# Design review: a minibinder against an RVT_3 domain-containing protein

The target was the RVT_3 domain-containing protein from Cephalotus follicularis.

Target sequence, possibly a single domain: METIRLWVILVSGSGAGLVLTSPDGWTLEYALRFGFKTTNNEAEWEALIAGLTITKHLEVQKVEASSDSQLVVGMVSGEYKAREYNMATYLAHVQNLKSAFVTPQIGKGMSHRTILQKT

Starting binder sequence: SVPLEFLEDFGAVLRDLDSGIKYILIRQPNEVAIFRVKNGERERRVFKTKRSAKRYLYRRLGKARNLVDLAVDQVFAYPQ

Predicted starting complex, target first:
């Protein structure tokens, strides 16, 4: 089974990005730009959702998603509760996307900067 | 039938329901990546122009030329 690695990268309060890598060597990069300010948490959710959506369409069974957002990772793990409606909506969307994979893993991973600097 | 789904401002998905093949267009810097997915097998190609991307897809989705035009035109118009 092939595992796709997804790295969610927060660039600034006005942007976020994602990097998908495959074990057979291709890389896909996407930069989200917001036309207005969003919170860092919203940017992290949007990037994670975009990356999982792409990976789902690629029909990959195993995904390892890495996010530096303690809030996002904690809410996905169940450690934190979604108190706001918009955060609960993001969480529900991510949980729905996870159901498309046999082995979804979403958590903190190795630093994406080490990987991006070598490309 | 060839359903077309847009992925926000970064891509599009074309499904050939007759063959079960899916084409995923993703906007990249200076190009568009097209993934052809069949039975869990993936093949990636990159296209620098609308014309070359359309030619590739017409040969495979000729019955849905209008949908190919919509998908390619929109994905190439997305910001890089």
């Amino acid at each position: 089974m092939e595992t796709i690695r997804l790295w969610v990268i927060l660039v600034s309060g006005s942007g976020a990005g994602l990097v998908l890598t495959s074990p057979d060597g291709w890389t896909l990069e996407y930069a989200l730009r917001f036309g207005f300010k969003t919170t860092n948490n919203e940017a992290e959710w949007e990037a994670l959702i975009a990356g999982l959506t792409i990976t789902k369409h690629l029909e990959v069974q195993k995904v390892e998603a890495s996010s530096d957002s303690q809030l996002v990772v904690g809410m996905v793990s169940g450690e934190y509760k979604a108190r706001e409606y918009n955060m609960a909506t993001y969480l529900a969307h991510v949980q729905n996307l996870k159901s498309a994979f046999v082995t979804p893993q979403i958590g903190k991973g190795m630093s994406h900067r080490t990987i991006l600097q070598k490309t | 039938s060839v359903p077309l789904e847009f992925l926000e401002d970064f891509g599009a998905v074309l499904r050939d329901l007759d063959s079960g093949i899916k084409y995923i267009l993703i906007r990249q810097p200076n190009e568009v990546a097209i993934f052809r997915v069949k039975n869990g097998e993936r093949e990636r190609r990159v296209f620098k122009t609308k014309r070359s991307a359309k030619r590739y897809l017409y040969r495979r989705l000729g019955k849905a030329r209008n949908l190919v035009d919509l998908a390619v035109d929109q994905v190439f118009a997305y910001p890089q």

All structures and effects on binding described here were computed, and none was measured.

## P to K at position 79

The first mutant changed the binder's P to K at position 79 and was predicted to impair binding severely relative to the starting design. P79 lay in a loop with no stable target contact, yet the mutant could not be placed reliably on the target. The contacts did not explain this, and the starting sequence remained the working design.

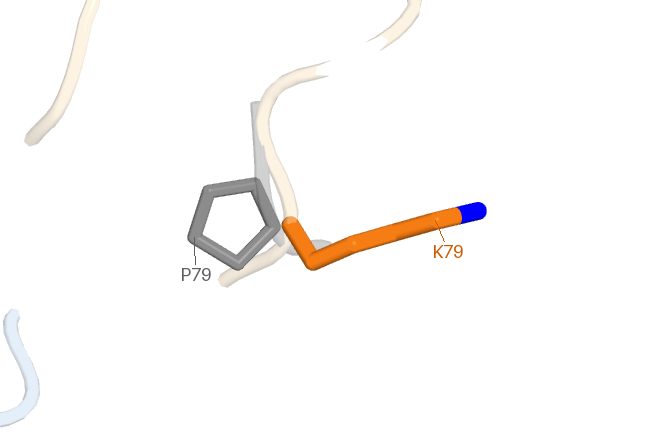
P to K at position 79, overlaid on the earlier pose, with the old side chain gray, the new one orange and no target residue (blue in other close-ups) near enough to draw. Here and below, any dashes link polar atoms that lie close in one sampled model; the text goes by what most predictions agree on, which may be fewer bonds.

## P to K at position 29

A large loss of predicted binding followed from P to K at position 29. This binder loop residue also lacked a steady partner, and the mutant had no dependable bound arrangement. Proline restricts the backbone, so it may have shaped the turn between strands 3 and 4, both of which touched the target. P29 stayed.

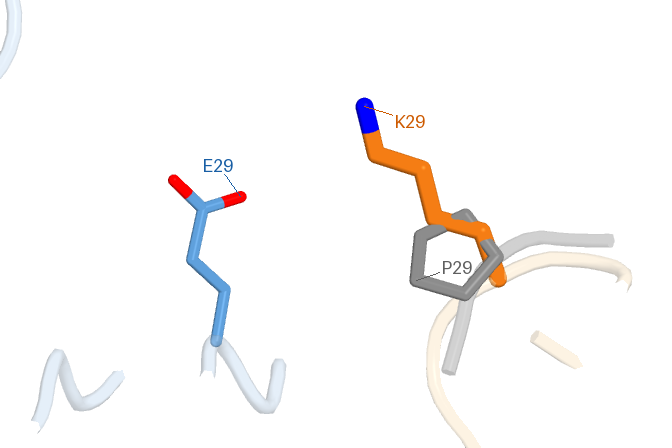
P to K at position 29, overlaid on the earlier pose near target E29.

## D to L at position 9 and F to L at position 35

Together, D to L at position 9 and F to L at position 35 were predicted to impair binding greatly. The binder's loop residue D9 had hydrogen-bonded to target Y30, while F35 on strand 4 had rested against target W26, L28 and L58. Leucine's side chain cannot form that bond and offers less surface than phenylalanine. Either loss could explain why no convincing complex emerged, and neither mutation was kept.

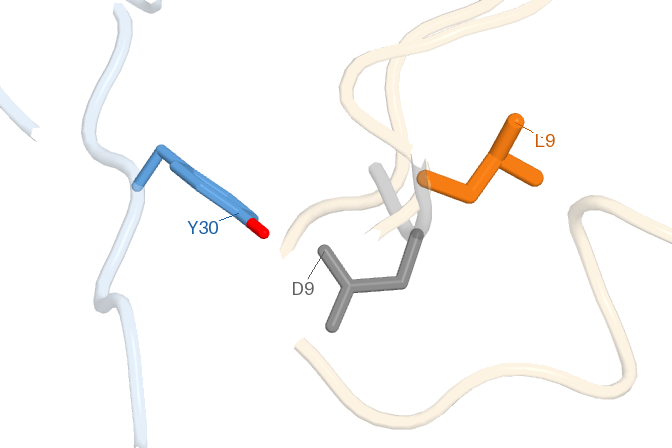
D to L at position 9, overlaid on the earlier pose beside target Y30.

## K to A at position 22

Changing K to A at position 22 sharply impaired predicted binding. From strand 3, binder K22 had lain against target H57 and E59, hydrogen-bonded to the H57 backbone and formed a salt bridge with E59. Alanine has neither the reach nor the charge for this, which probably explains why the mutant found no settled position. The lysine was retained.

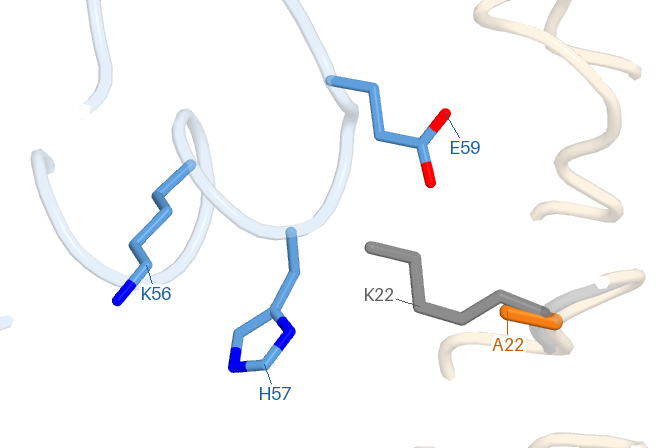
K to A at position 22, overlaid on the earlier pose with target K56, H57 and E59.

## I to L at position 24 and A to Y at position 33

The mutant combining I to L at position 24 with A to Y at position 33 was predicted to improve binding. On strand 3, binder L24 touched target H57 and L58, as isoleucine had. On strand 4, where alanine had made no lasting contact, Y33 reached target L28 and hydrogen-bonded to the backbone of target T27. Binder R42 also gained a bond to the backbone of target E59.

The ring plausibly extended the nonpolar interface, although its effect was not separated from that of L24. Both mutations entered the working design.

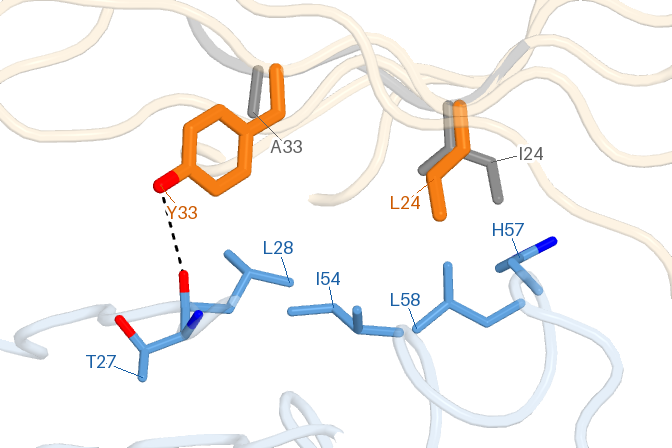
I to L at position 24 and A to Y at position 33, with target T27, L28, I54, H57 and L58.

## D to G at position 9 and Q to M at position 28

Predicted binding was impaired by D to G at position 9 together with Q to M at position 28. Glycine gave up the hydrogen bond to target Y30. On strand 3, methionine kept glutamine's contact with target L28 and added Y30, but lost its bond to the target's E29 backbone.

Despite a few gains elsewhere, binder Y33 and R42 each lost a bond to the target backbone, and binder R44 left target W26. The lost hydrogen bonds may have outweighed the added packing. The pair was dropped.

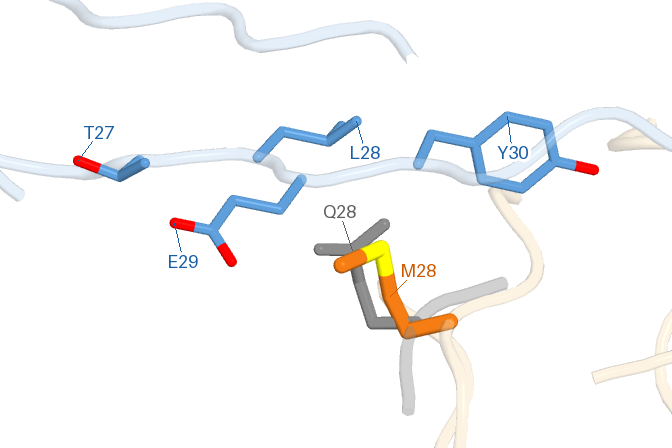
Q to M at position 28, with target T27, L28, E29 and Y30.

## F to L at position 10 and R to G at position 15

Pairing F to L at position 10 with R to G at position 15 was predicted to impair binding heavily. The binder's loop residue F10 had sat against target Y30, A50 and I54, whereas R15 on strand 2 had only grazed target H57. The mutant gave no trustworthy complex and was set aside. Glycine may have destabilized the strand, but the two effects could not be told apart.

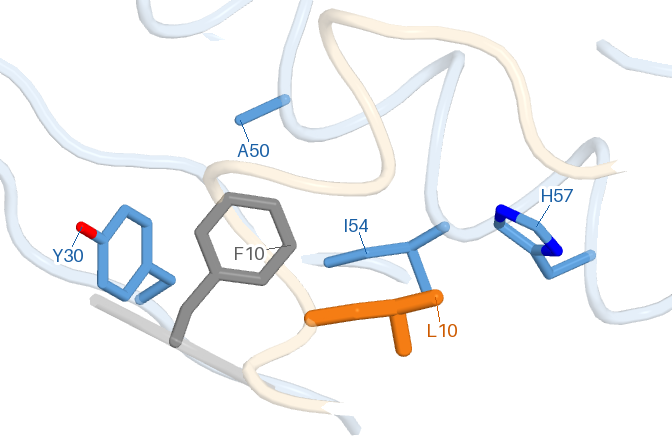
F to L at position 10, overlaid on the earlier pose with target Y30, A50, I54 and H57.

## D to T at position 9, F to L at position 35 and N to D at position 39

This mutant carried D to T at position 9, F to L at position 35 and N to D at position 39, which greatly impaired predicted binding. It altered the binder's partner for target Y30, again shrank the side chain covering target W26, L28 and L58, and put a negative charge in a loop near target E59. Any of these might account for its uncertain placement, and none was carried forward.

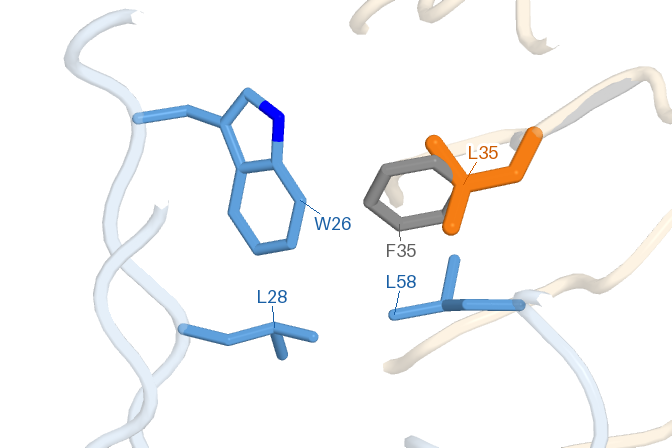
F to L at position 35, overlaid on the earlier pose with target W26, L28 and L58.

## Q to N at position 28, F to Y at position 35 and V to Y at position 37

Modelled binding fell steeply with Q to N at position 28, F to Y at position 35 and V to Y at position 37. No reliable complex was obtained, so explanations were tentative. Asparagine may have fallen short of target L28 and E29, Y35 brought a hydroxyl to a largely nonpolar patch, and Y37 may have crowded target E59, which valine had touched. The working design stood.

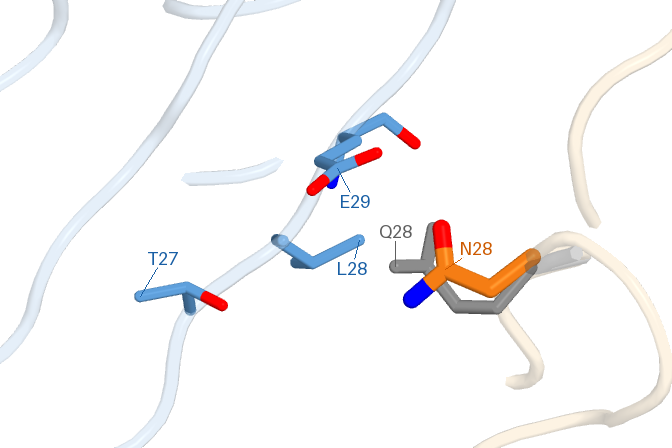
Q to N at position 28, overlaid on the earlier pose with target T27, L28 and E29.

## N to D at position 66

On its own, N to D at position 66 was predicted to impair binding severely. N66 lay in the binder's second helix without a persistent target contact, so the contacts offered no reason for the loss of a well-defined complex. The mutation was discarded.

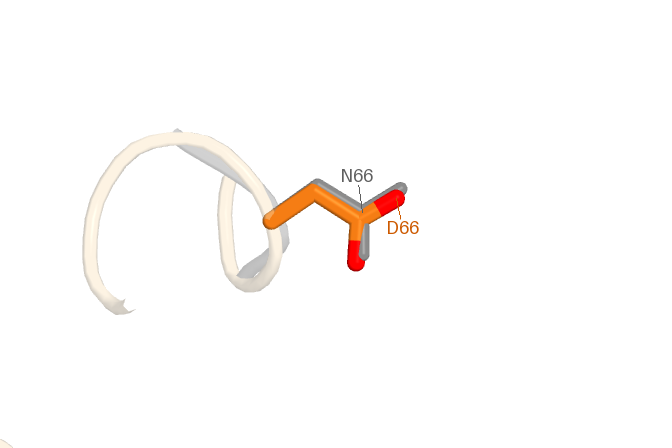
N to D at position 66, overlaid on the earlier pose, with no target residue close enough to draw.

## I to Y at position 26 and R to G at position 42

A large impairment of binding was predicted for I to Y at position 26 combined with R to G at position 42. Binder I26 on strand 3 had nestled against target L28 and I54, where tyrosine may have been too bulky. R42 on strand 5 had formed a salt bridge with target E2, bonded to the target backbone at L58 and E59, and touched L58 and V60. Glycine removed that whole side chain. The mutant lacked a credible bound position and was not kept.

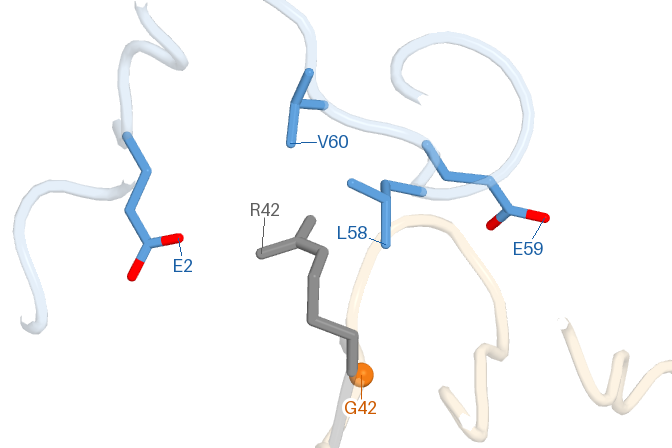
R to G at position 42, overlaid on the earlier pose with target E2, L58, E59 and V60.

## K to Q at position 22

The mutation K to Q at position 22 strongly impaired predicted binding. Glutamine retains much of lysine's length and can donate hydrogen bonds, but cannot form the salt bridge with target E59. Like alanine, it left the binder's placement unresolved, suggesting that the positive charge mattered. K22 again stayed.

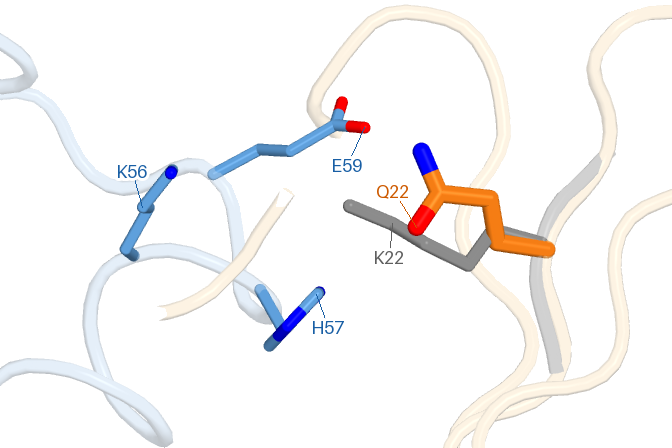
K to Q at position 22, overlaid on the earlier pose with target K56, H57 and E59.

## R to I at position 42

Mutating R to I at position 42 was predicted to impair binding. Isoleucine made nonpolar contact with target W26 and L58, but forfeited arginine's salt bridge to target E2 and both bonds to the target backbone. Binder Y33 and G40 lost hydrogen bonds too, while R44 traded target W26 for a bond to the T27 backbone. Packing apparently could not replace the polar network, and arginine was retained.

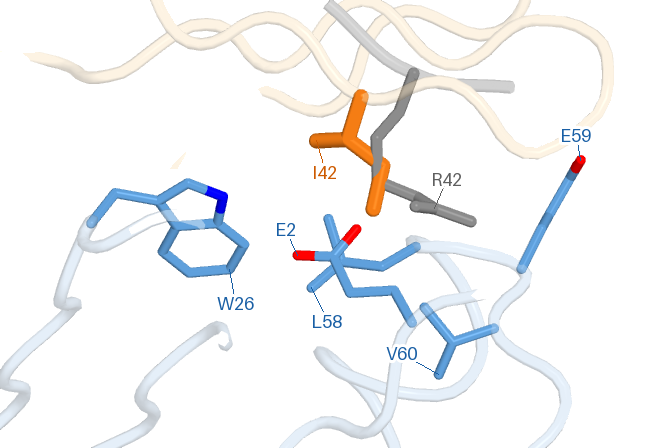
R to I at position 42, with target E2, W26, L58, E59 and V60.

## F to K at position 10

With F to K at position 10, binding was predicted to improve. Phenylalanine had covered target Y30, A50 and I54; lysine kept only Y30 of these and added a hydrogen bond to the backbone of target A31. Target Y30 also changed partners, losing its bond to binder D9 while gaining one to the L7 backbone and a contact with I26.

The loop seemed to benefit from a flexible side chain that could both pack and donate a hydrogen bond. K10 joined the working design.

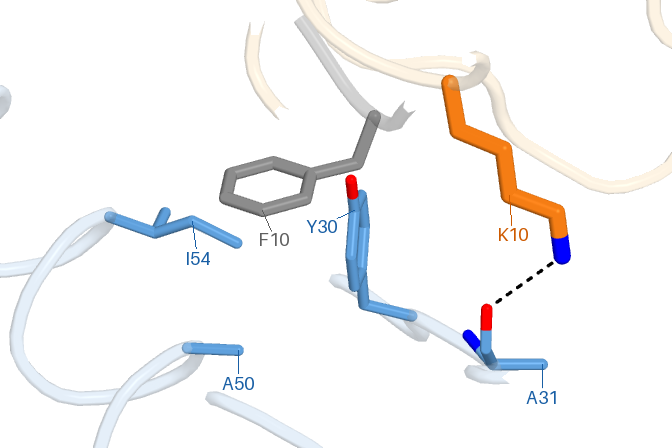
F to K at position 10, with target Y30, A31, A50 and I54.

## Q to S at position 28

The single mutation Q to S at position 28 was predicted to impair binding greatly. Serine preserved the hydrogen bond to the target's E29 backbone but no longer touched target L28. That packing may have mattered in this background, though it was a small visible change for so large an effect. The mutant was not adopted.

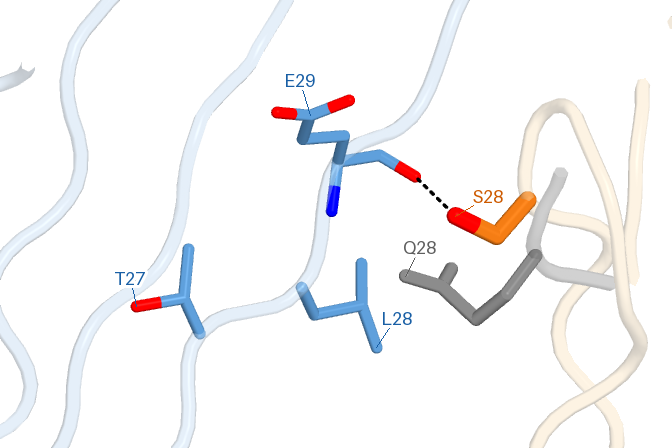
Q to S at position 28, with target T27, L28 and E29.

## L to A at position 7

Predicted binding was badly impaired by L to A at position 7. On strand 1, binder L7 had leaned on target H57 while its backbone bonded to target Y30. Alanine could in principle keep that bond, but no secure complex was found, so the larger side chain may have helped position this segment. Leucine stayed.

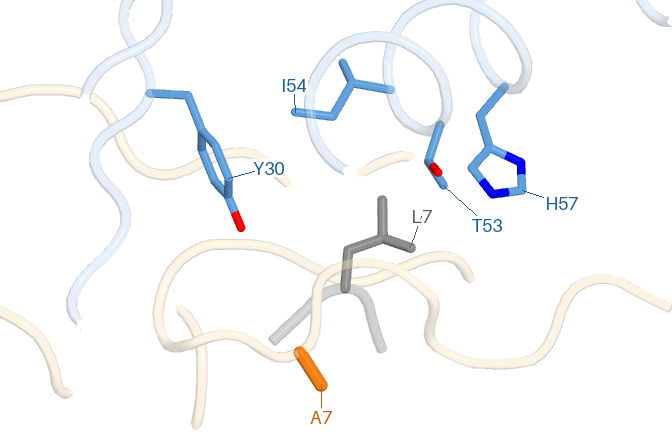
L to A at position 7, with target Y30, T53, I54 and H57.

## R to M at position 44

Changing R to M at position 44 was predicted to impair binding by a wide margin. Binder R44 on strand 5 had lain against target W26, and the mutant had no clear placement. Arginine can make a cation-π interaction with tryptophan, which neutral methionine cannot, and this may have been the difference. R44 was kept.

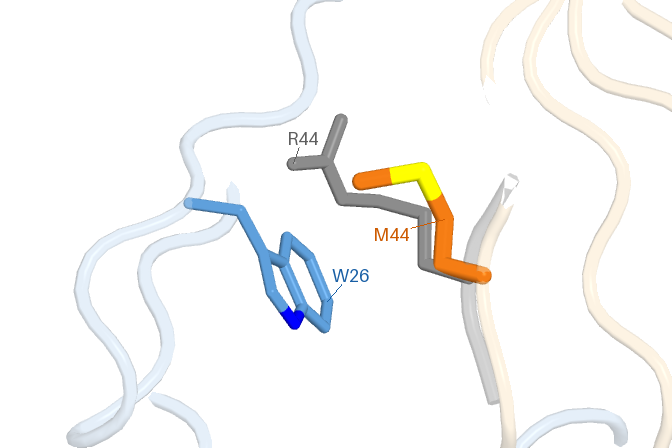
R to M at position 44, overlaid on the earlier pose beside target W26.

## D to G at position 9, Q to S at position 28 and Y to F at position 33

In combination, D to G at position 9, Q to S at position 28 and Y to F at position 33 improved predicted binding. Binder G9 only brushed target Y30, A31 and L32. S28 again held the target's E29 backbone without touching L28, and F33 stayed on target L28 while losing the bond to T27.

The loop contacts also shifted. The backbones of binder E8, K10 and G11 all gained hydrogen bonds to target Y30, while binder L7 released Y30 and H57, and K10 stopped packing against Y30. Glycine's flexibility may have allowed this, but no mutant isolated it. G9 and S28 had each appeared in a mutant predicted to bind less well, so their effects probably depended on context. All three mutations passed into the working design.

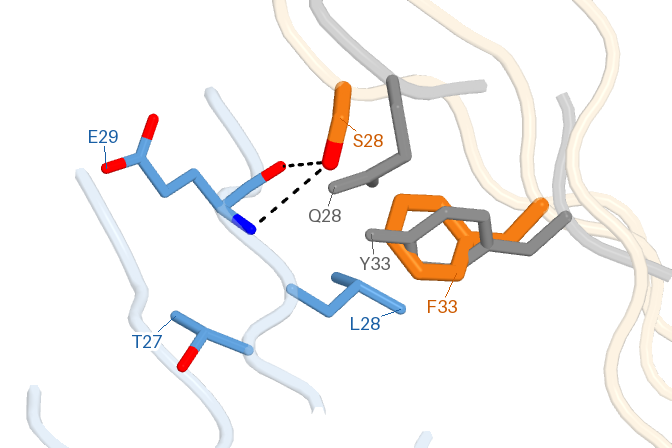
Q to S at position 28 and Y to F at position 33, with target T27, L28 and E29.

## K to F at position 10 and R to K at position 27

The mutant with K to F at position 10 and R to K at position 27 was predicted to impair binding severely. Binder F10 packed against target Y30, A50, T53 and I54, and binder L7 and V37 gained contacts as well. However, all three loop backbone bonds to target Y30 disappeared, as did binder E8's contact with target L32. Position 27 on strand 3 hardly met the target with either residue. The lost bonds were the likelier cause, although K27 could not be excluded, and neither mutation was kept.

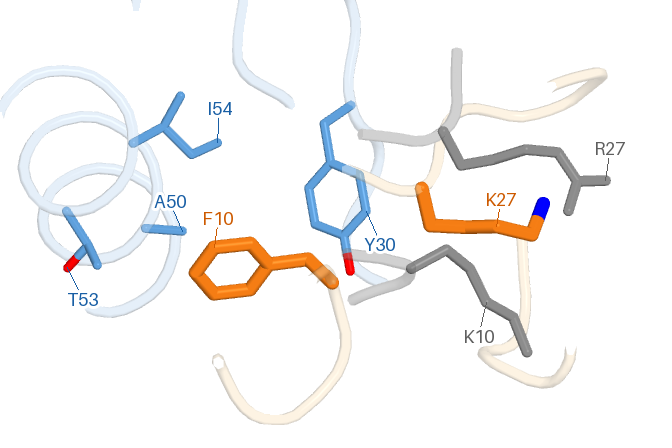
K to F at position 10 and R to K at position 27, with target Y30, A50, T53 and I54.

## The resulting design

The best design carried G9, K10, L24, S28 and F33, and was predicted to bind far better than the start, with a confidently modelled interface.

Final binder sequence: SVPLEFLEGKGAVLRDLDSGIKYLLIRSPNEVFIFRVKNGERERRVFKTKRSAKRYLYRRLGKARNLVDLAVDQVFAYPQ

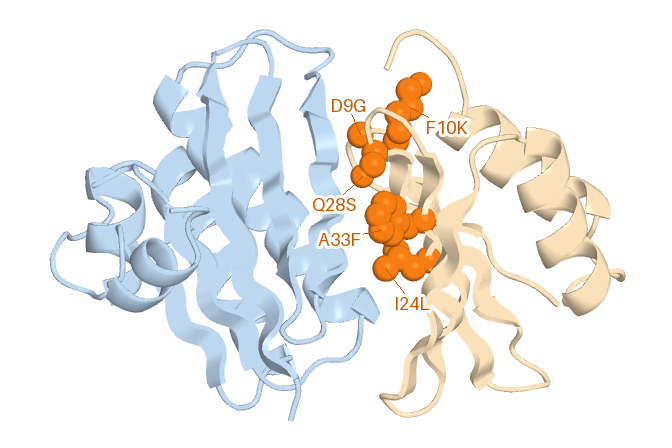
The whole final complex, with the target pale blue, the binder pale orange and side chains that differ from the start as orange spheres.

## What the predictions favored

The predictions favored a nonpolar binder sheet face over target W26, L28, I54, H57 and L58, with aliphatic side chains at positions 24 and 26 and aromatic rings at 33 and 35. Around it they favored long, positive side chains: K22 for target H57 and E59, R42 for target E2 and the L58 and E59 backbone, and R44 for target W26. Every neutral replacement tried at those three positions impaired predicted binding.

Near target Y30, hydrogen bonds from a binder loop containing G9 and K10 were preferred to the broader packing of F10. Position 28 appeared to need a polar side chain bonding to the target's E29 backbone, with serine favored only alongside G9 and F33.

The predictions also argued against shrinking L7 and, less directly, against replacing I26 or F35, which changed only in combinations. Lysine at 29 or 79 and aspartate at 66 were strongly disfavored as well, so a binder position without a steady target contact was not necessarily free to change.